# Designing a minibinder against YdaF

The target is the putative ribosomal N-acetyltransferase YdaF.

Target sequence: MIGQVAVRRFPALTVSTPRTEVRQLVAADAEAVDEVFADRQTQRWLPLADSSGQIDGRAWCTELARQRRDSGEGDHWAVVRREDQRVVGCLWTRRTDWGARLTEVSYAIAPHARGYGLAAEAVDAVAIALILEHGFQRVELRVAPGNVASRRVAEKAGFSYEGLLRNAGFVHGARVDLELWSFVSADLR

Starting binder sequence: MEMTKEEKIETLRELYEELYARYGDNGPVAKLLRHLAFALENPERFTNEILDRMIEFVEEVLA

Computed backbone of the complex, before any changes:
Amino acid sequence: MIGQVAVRRFPALTVSTPRTEVRQLVAADAEAVDEVFADRQTQRWLPLADSSGQIDGRAWCTELARQRRDSGEGDHWAVVRREDQRVVGCLWTRRTDWGARLTEVSYAIAPHARGYGLAAEAVDAVAIALILEHGFQRVELRVAPGNVASRRVAEKAGFSYEGLLRNAGFVHGARVDLELWSFVSADLR
Amino acid sequence: MEMTKEEKIETLRELYEELYARYGDNGPVAKLLRHLAFALENPERFTNEILDRMIEFVEEVLA
């Protein structure tokens, strides 16, 4: 039975692709996560409301992820490069709506691992797993218009552009528009 | 009457073959087939609840 069951915990997710593994973060990942979020290009486009500083990698991997999973609001994942088992990025959810069976995915990849298509590969596989394994009907990406790399990820992951959300984002103290992209259950039919 | 995990895997395999026979491995079905193939090759990574959801999804696609 679906729908009315009080599933307060966000489902566990582990996904494998030819070049990546997406798994729950652990405390040992903290340094890699710090490195991902400390990067200036990551910070340029990261829509951190009221964030004036760095994301704490230890908290991101442990209590923050656990709190979001336990409340059903979302989760935080490692993007692991299978070739060398290095954590090369983070993938996490935002704006989970269980009534509508939708969530938003965000991601950041370390600079040394960018440009090889790993983000698109991981995002595609996670979106499919959310739909097929966990009953989601819609997975969203939101892209700042100037972020060409992020738009290419949405395209390569097979997401469809739906429009421009006016004043939907807040980046470094300024209101920004966001492009809305989606992958839905019908896209697998 | 609840199917065993082995029975769910065999059901999923039959559905995979039917999906492939009807649609081939092109377009949107390719992503579905890829995910199912991984599950069939790595059944220990999937719970009974997840297998049930995937079976239901594919049955709806084939309906």

All structures and binding outcomes here are computed predictions, not laboratory measurements.

## F57M

Problem: The starting sequence is the first working design. Should its F57M variant be expected to bind the target worse?

Solution: Yes, it is predicted to bind far worse. F57, in the binder's third helix, rests against target L132, L188 and R189, whereas methionine reaches only L132. Binder R45 also loses its hydrogen bond to target S16. A broad aromatic ring probably spans this patch better than a narrow, flexible chain. F57 stays.

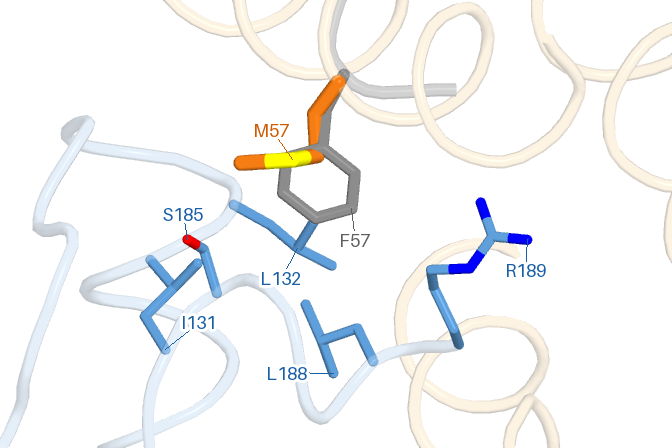
F57M near target L132, L188 and R189, with the old side chain gray, the new one orange and target residues blue. These views use one predicted model apiece and draw its polar contacts as dashes; some don't hold up in repeat predictions, and the text doesn't count them.

## F38R, R45K, F46L and F57A

Problem: How would F38R, R45K, F46L and F57A together change the binder's engagement with the target?

Solution: They weaken predicted engagement. In helix 2, binder R38 only grazes target S16, where phenylalanine packed. The binder's loop residues K45 and L46 give up their contacts with target S16, E21 and E133, and A57 retains just a light touch on target L132. Any of these losses could contribute, and none of the mutations is kept.

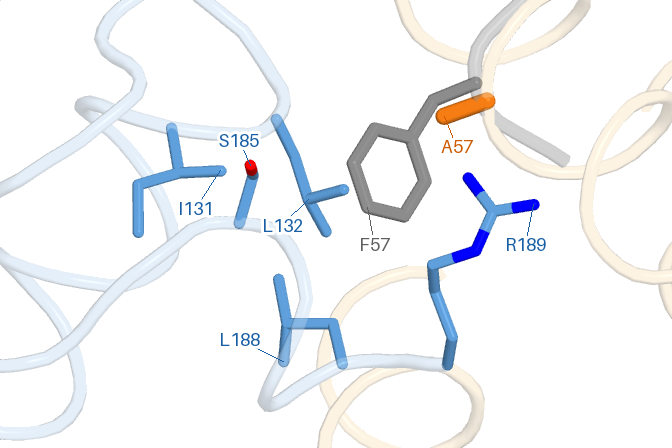
F57A beside target L132, L188 and R189.

## R34Y, F46N, E60Q and V61W

Problem: Is the variant with R34Y, F46N, E60Q and V61W predicted to improve on the working design?

Solution: No, it is a large step backward. Binder R34 in helix 2 and E60 in helix 3 form salt bridges with target D124 and R189, respectively, which their neutral replacements cannot make. Binder N46 loses touch with target E133, and binder K31 and H35 lose hydrogen bonds. New contacts, including Y34 with target T17 and W61 with the backbone of target L188, apparently cannot compensate. The whole set is dropped, with no single cause isolated.

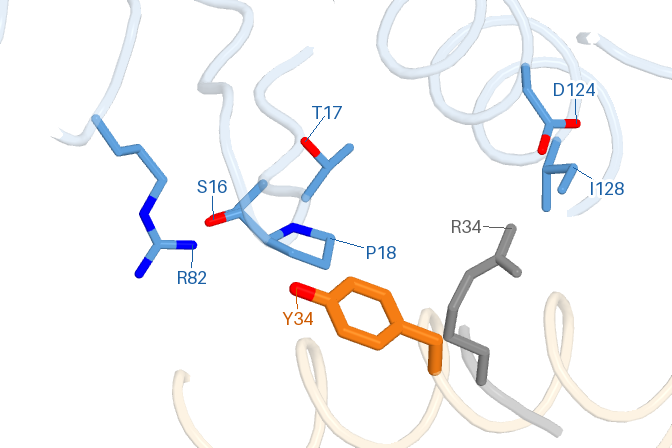
R34Y with target T17, D124 and I128.

## E60D

Problem: Does E60D give the target a stronger partner than the working design?

Solution: No, the modelled partner is about equivalent. Aspartate preserves the negative charge in helix 3 but is shorter, and the salt bridge to target R189 fades to a glancing contact. This suggests that the bridge contributes little in this setting. The working design retains E60.

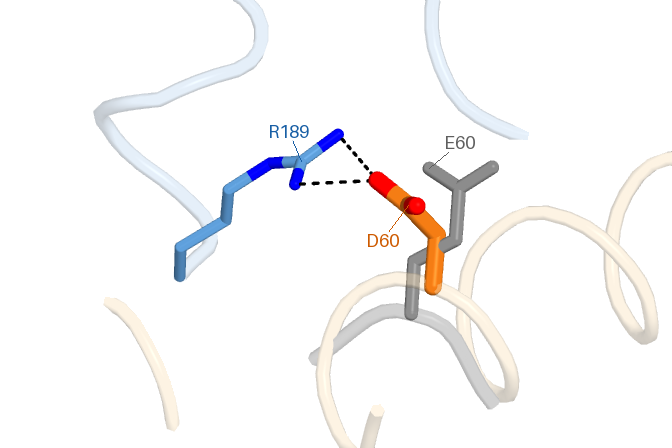
E60D next to target R189.

## K31N

Problem: Should the K31N variant bind the target worse than the working design?

Solution: Yes, predicted binding is far worse. In helix 2, binder K31 forms a salt bridge with target D124, donates a hydrogen bond to the backbone of target A157, and lies against target I128 and F183. The variant cannot be placed reliably on the target. Asparagine presumably lacks the reach and charge this site calls for, so K31 stays.

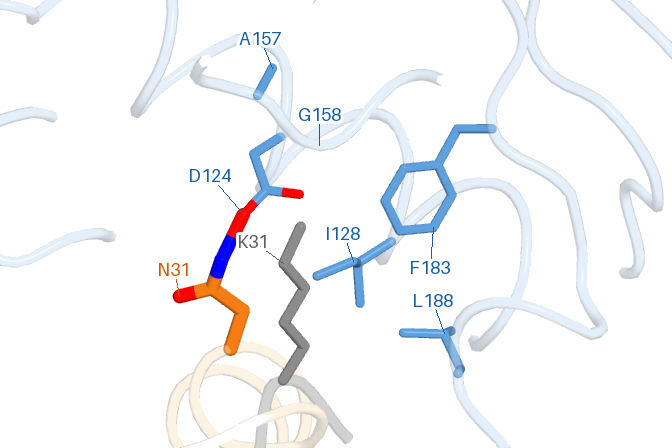
K31N among target D124, I128, A157 and F183.

## R45N

Problem: What would R45N do to the binder's engagement with the target?

Solution: It is expected to weaken engagement. From the loop between helices 2 and 3, binder R45 makes a hydrogen bond to target S16 and a salt bridge to target E21. Asparagine makes no lasting contact, probably because it is short and uncharged. The mutation is set aside.

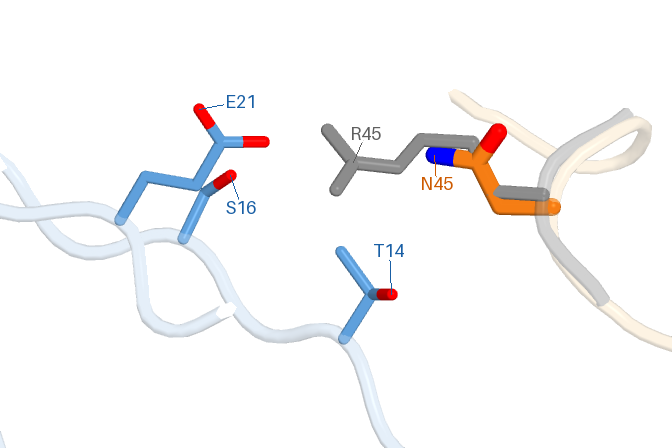
R45N with target T14, S16 and E21.

## M54G

Problem: Is the M54G variant predicted to be an improvement on the working design?

Solution: No, it is a major setback. Binder M54 in helix 3 leans on target L132, which glycine hardly reaches. Removing the side chain likely leaves a gap in the hydrophobic packing, and glycine may also loosen the helix. The hydrogen bond from binder R45 to target S16 disappears too. M54 is retained.

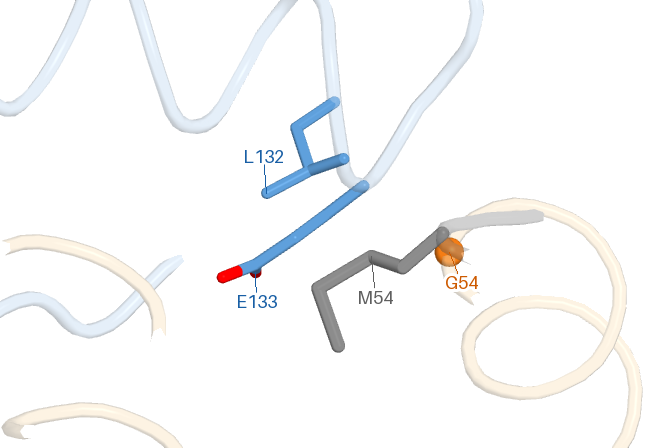
M54G beside target L132 and E133.

## V29W

Problem: Would V29W make the binder a stronger partner for the target?

Solution: No, a much weaker one is predicted. Binder V29 in helix 2 only brushes target R189, while tryptophan packs against it. That added contact does not explain the result, though such a bulky ring may be hard to fit between the binder's helices. V29 stays.

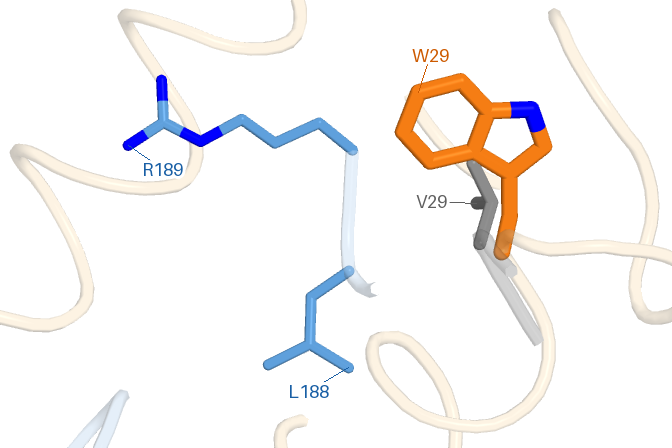
V29W near target L188 and R189.

## I50R

Problem: Is the I50R variant likely to bind worse than the working design?

Solution: Yes, computed binding is much worse. Binder I50 in helix 3 sits against target E133 and H134. Arginine might seem a natural partner for the glutamate, but the variant has no dependable bound arrangement. The site may need a compact nonpolar shape more than an opposite charge. I50 is kept.

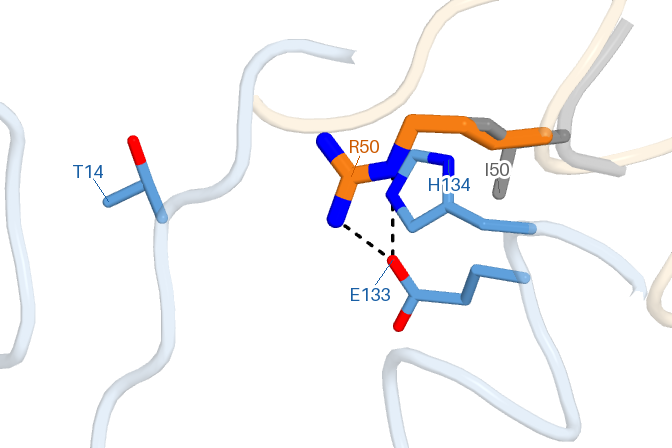
I50R with target T14, E133 and H134.

## I50H

Problem: How would I50H alter engagement with the target?

Solution: It greatly weakens modelled engagement. Histidine lies against target E133 and H134 just as isoleucine does, so the contacts alone offer no explanation. Taken with I50R, the result suggests that polar side chains substitute poorly for this branched hydrocarbon. The working design is unchanged.

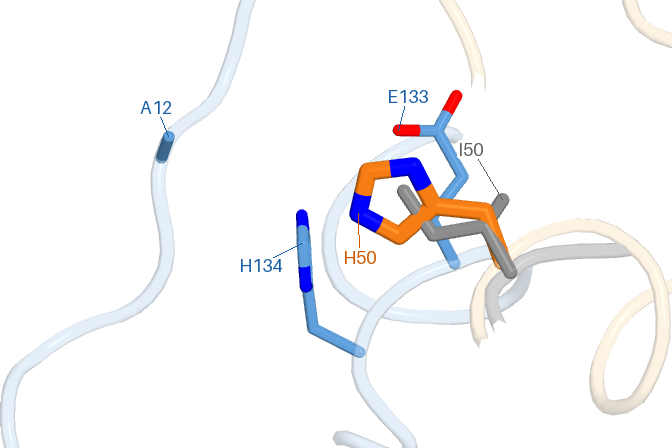
I50H with target A12, E133 and H134.

## K31Y

Problem: Do the predictions make K31Y an improvement on the working design?

Solution: No, they make it a long step backward. No reliable placement on the target emerges. Tyrosine offers more bulk than asparagine and can form hydrogen bonds, but it cannot reproduce lysine's salt bridge to target D124, which may be the shared problem. Binder K31 remains.

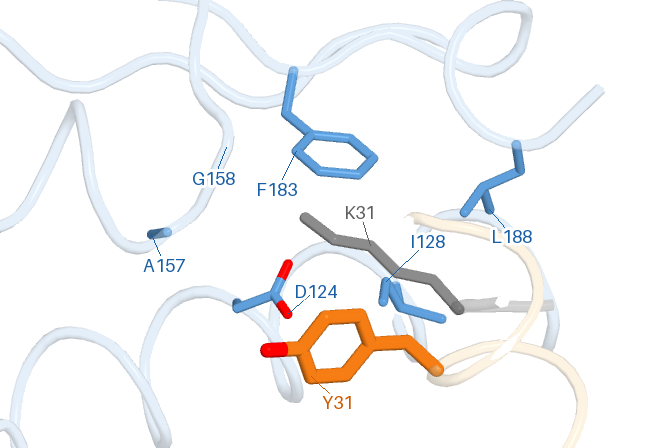
K31Y near target D124, I128, A157 and F183.

## F46Y, R53A, M54I and E60D

Problem: Do F46Y, R53A, M54I and E60D together give the target a stronger partner?

Solution: No, the predicted partner is weaker. In the binder's loop, Y46 only skims target E133. In helix 3, A53 touches that glutamate but loses arginine's hydrogen bond to its backbone. Binder I54 contacts target L132 and E133, and D60 keeps the salt bridge to target R189. The losses around target E133 may matter, but the effects cannot be separated. None of these mutations carries forward.

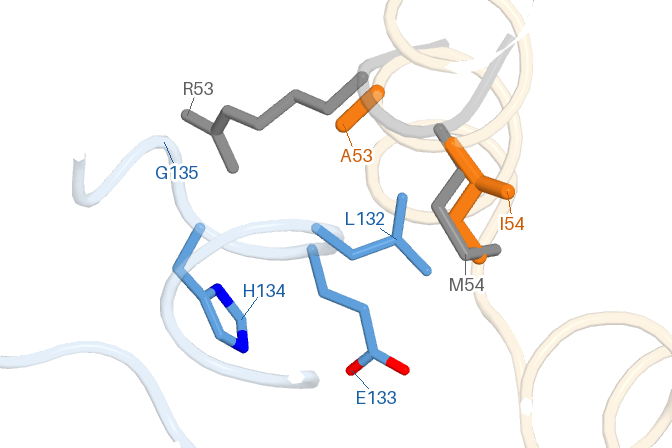
R53A and M54I beside target L132, E133 and H134.

## R45H

Problem: Should R45H leave the binder with poorer binding than the working design?

Solution: Yes, poorer binding is expected. Like asparagine at this loop position, histidine has no stable contact with the target, forfeiting the links to target S16 and E21. It is shorter than arginine and mostly neutral, which supports the idea that reach and charge matter here. Binder R45 stays.

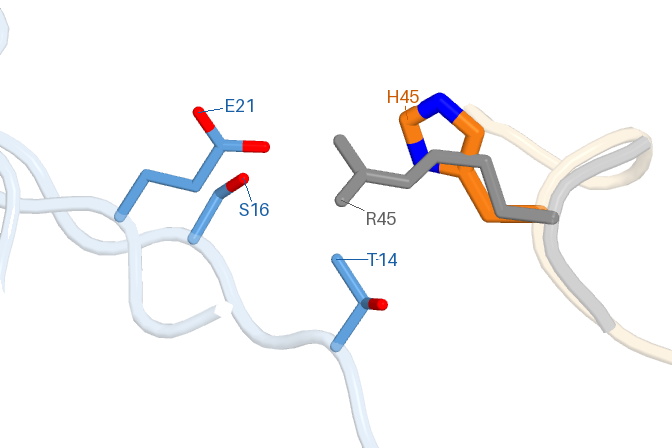
R45H near target T14, S16 and E21.

## K31F

Problem: How would K31F affect the binder's hold on the target?

Solution: It sharply weakens the predicted hold, and the bound arrangement is again uncertain. Phenylalanine could in principle pack against target I128 and F183, but it offers neither a charge for target D124 nor a hydrogen bond for target A157. Every replacement tried here removes lysine's flexible chain and charged tip, a plausible common cause. Lysine is retained.

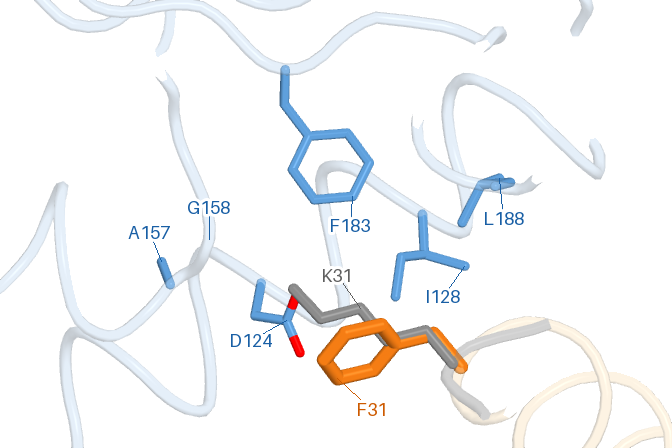
K31F among target D124, I128, A157 and F183.

## R53N

Problem: Is the R53N variant predicted to improve on the working design?

Solution: Yes, it is an improvement. In helix 3, asparagine preserves the hydrogen bond to the backbone of target E133 and adds packing against that residue. A short amide may make this bond with a snugger fit and less loss of flexibility than arginine. The gain comes even though binder K31 loses its packing against target D124 and F183. R53N joins the working design.

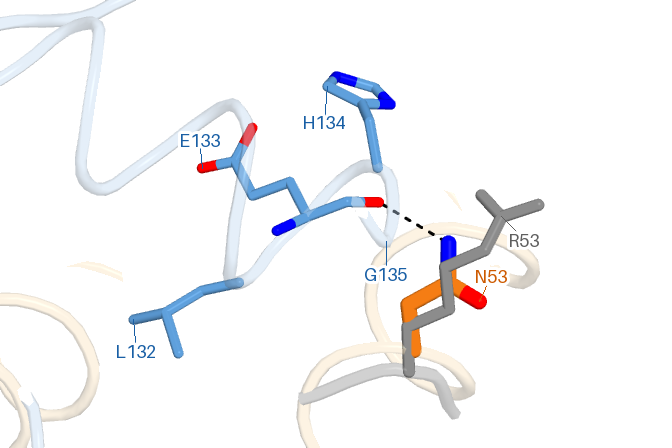
R53N beside target L132, E133 and H134.

## P28G

Problem: Does P28G give the target a stronger partner than the working design, which now carries R53N?

Solution: Yes, a stronger partner is predicted. Binder P28 in helix 2 presses on target R189, while glycine only lightly touches target D187, L188 and R189. Reduced contact does not itself explain the gain. Removing the rigid proline ring may let the helix settle more comfortably by the end of the target chain. P28G is carried forward.

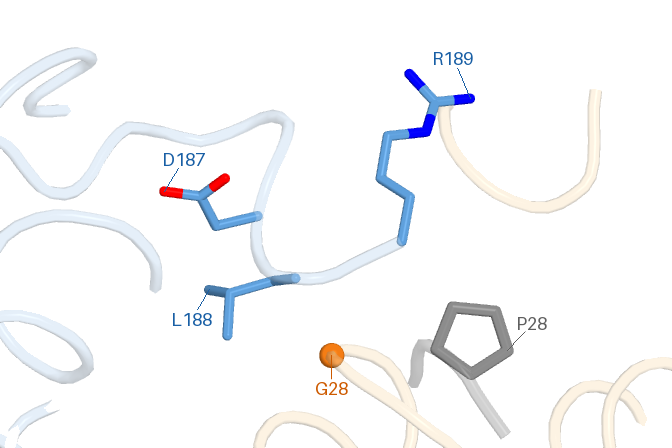
P28G near target D187, L188 and R189.

## L32V, N42H, E56A and E60D

Problem: Should the variant with L32V, N42H, E56A and E60D bind worse than the working design?

Solution: No, it is predicted to bind better. In helix 2, binder V32 keeps leucine's contact with target L132 and adds target L188, which binder K31 now also meets. Binder E60 only grazes target R189 in the working design, whereas D60 makes a salt bridge and a backbone hydrogen bond to it. Binder positions 42, in the loop, and 56, in helix 3, have no steady contact before or after. Binder V29 and F57 lose packing with target R189 and S185, respectively.

The new contacts could account for the gain, but no mutation can take sole credit, and E60D alone made little difference earlier. All four enter the working design.

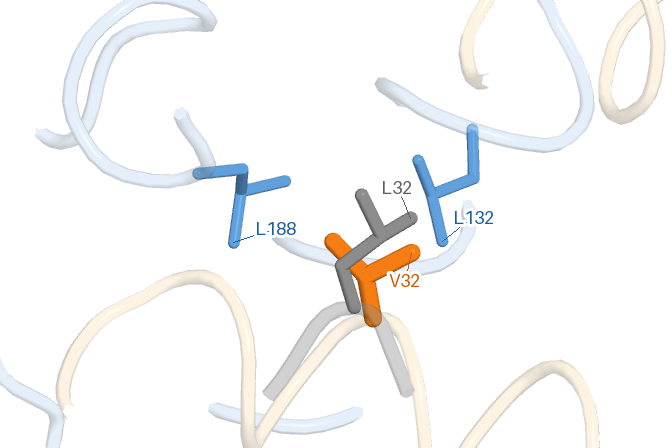
L32V with target L132 and L188.

## K8R

Problem: How would K8R change the binder's engagement with the target?

Solution: It leaves predicted engagement about the same. Position 8 lies in the binder's first helix, where neither side chain makes sustained contact with the target, so a swap that preserves charge plausibly matters little. Elsewhere, binder V29 regains packing against target R189, while binder D60 loses its backbone hydrogen bond to that residue. K8R is not adopted.

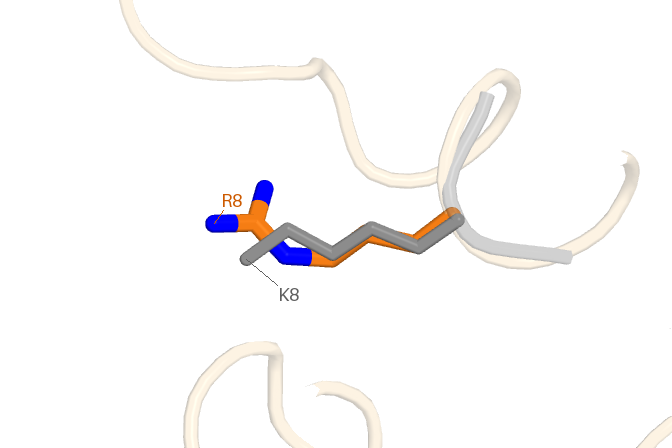
K8R, with no target residue near enough to be drawn.

## The resulting design

The best design overall carries P28G, L32V, N42H, R53N, E56A and E60D. It is predicted to bind far better than the starting design, and its interface is modelled with confidence.

Final binder sequence: MEMTKEEKIETLRELYEELYARYGDNGGVAKVLRHLAFALEHPERFTNEILDNMIAFVEDVLA

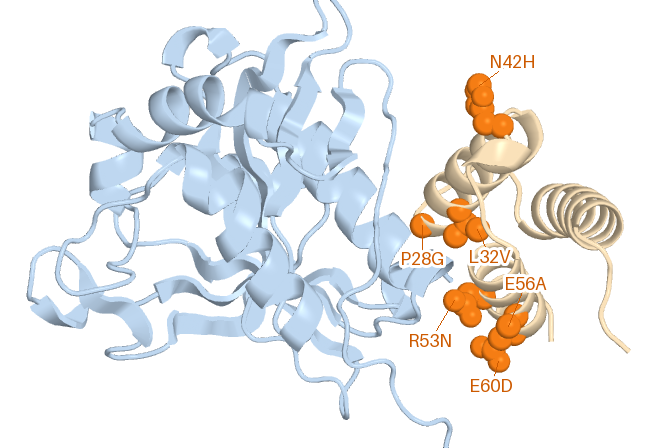
The final complex, with the target pale blue, the binder pale orange and side chains that differ from the start shown as orange spheres.

## What YdaF wants from a binder

The predictions favor nonpolar cover for target L132 and its neighbors I131 and L188, supplied by binder V32, M54 and F57. Position 57 appears to need a broad aromatic ring, and position 54 a substantial hydrophobic side chain. Nearby, branched, nonpolar I50 suits the surface of target E133 and H134.

Around this patch, they favor long, positive side chains at binder positions 31 and 45: lysine for target D124 and the A157 backbone, and arginine for target S16 and E21. At position 53, a short amide that bonds to the target E133 backbone is preferred to arginine. Near the end of the target chain, glycine is favored over proline at binder position 28. Binder D60 pairs with target R189, although it and V32 bring a predicted gain only as part of a group. Binder H35, F38 and V61 also line the interface, but none is tested alone.

The predictions argue against neutral replacements for binder K31 or R45, polar residues at position 50, trimming M54 or F57, and tryptophan at position 29, where extra contact comes with much weaker predicted binding.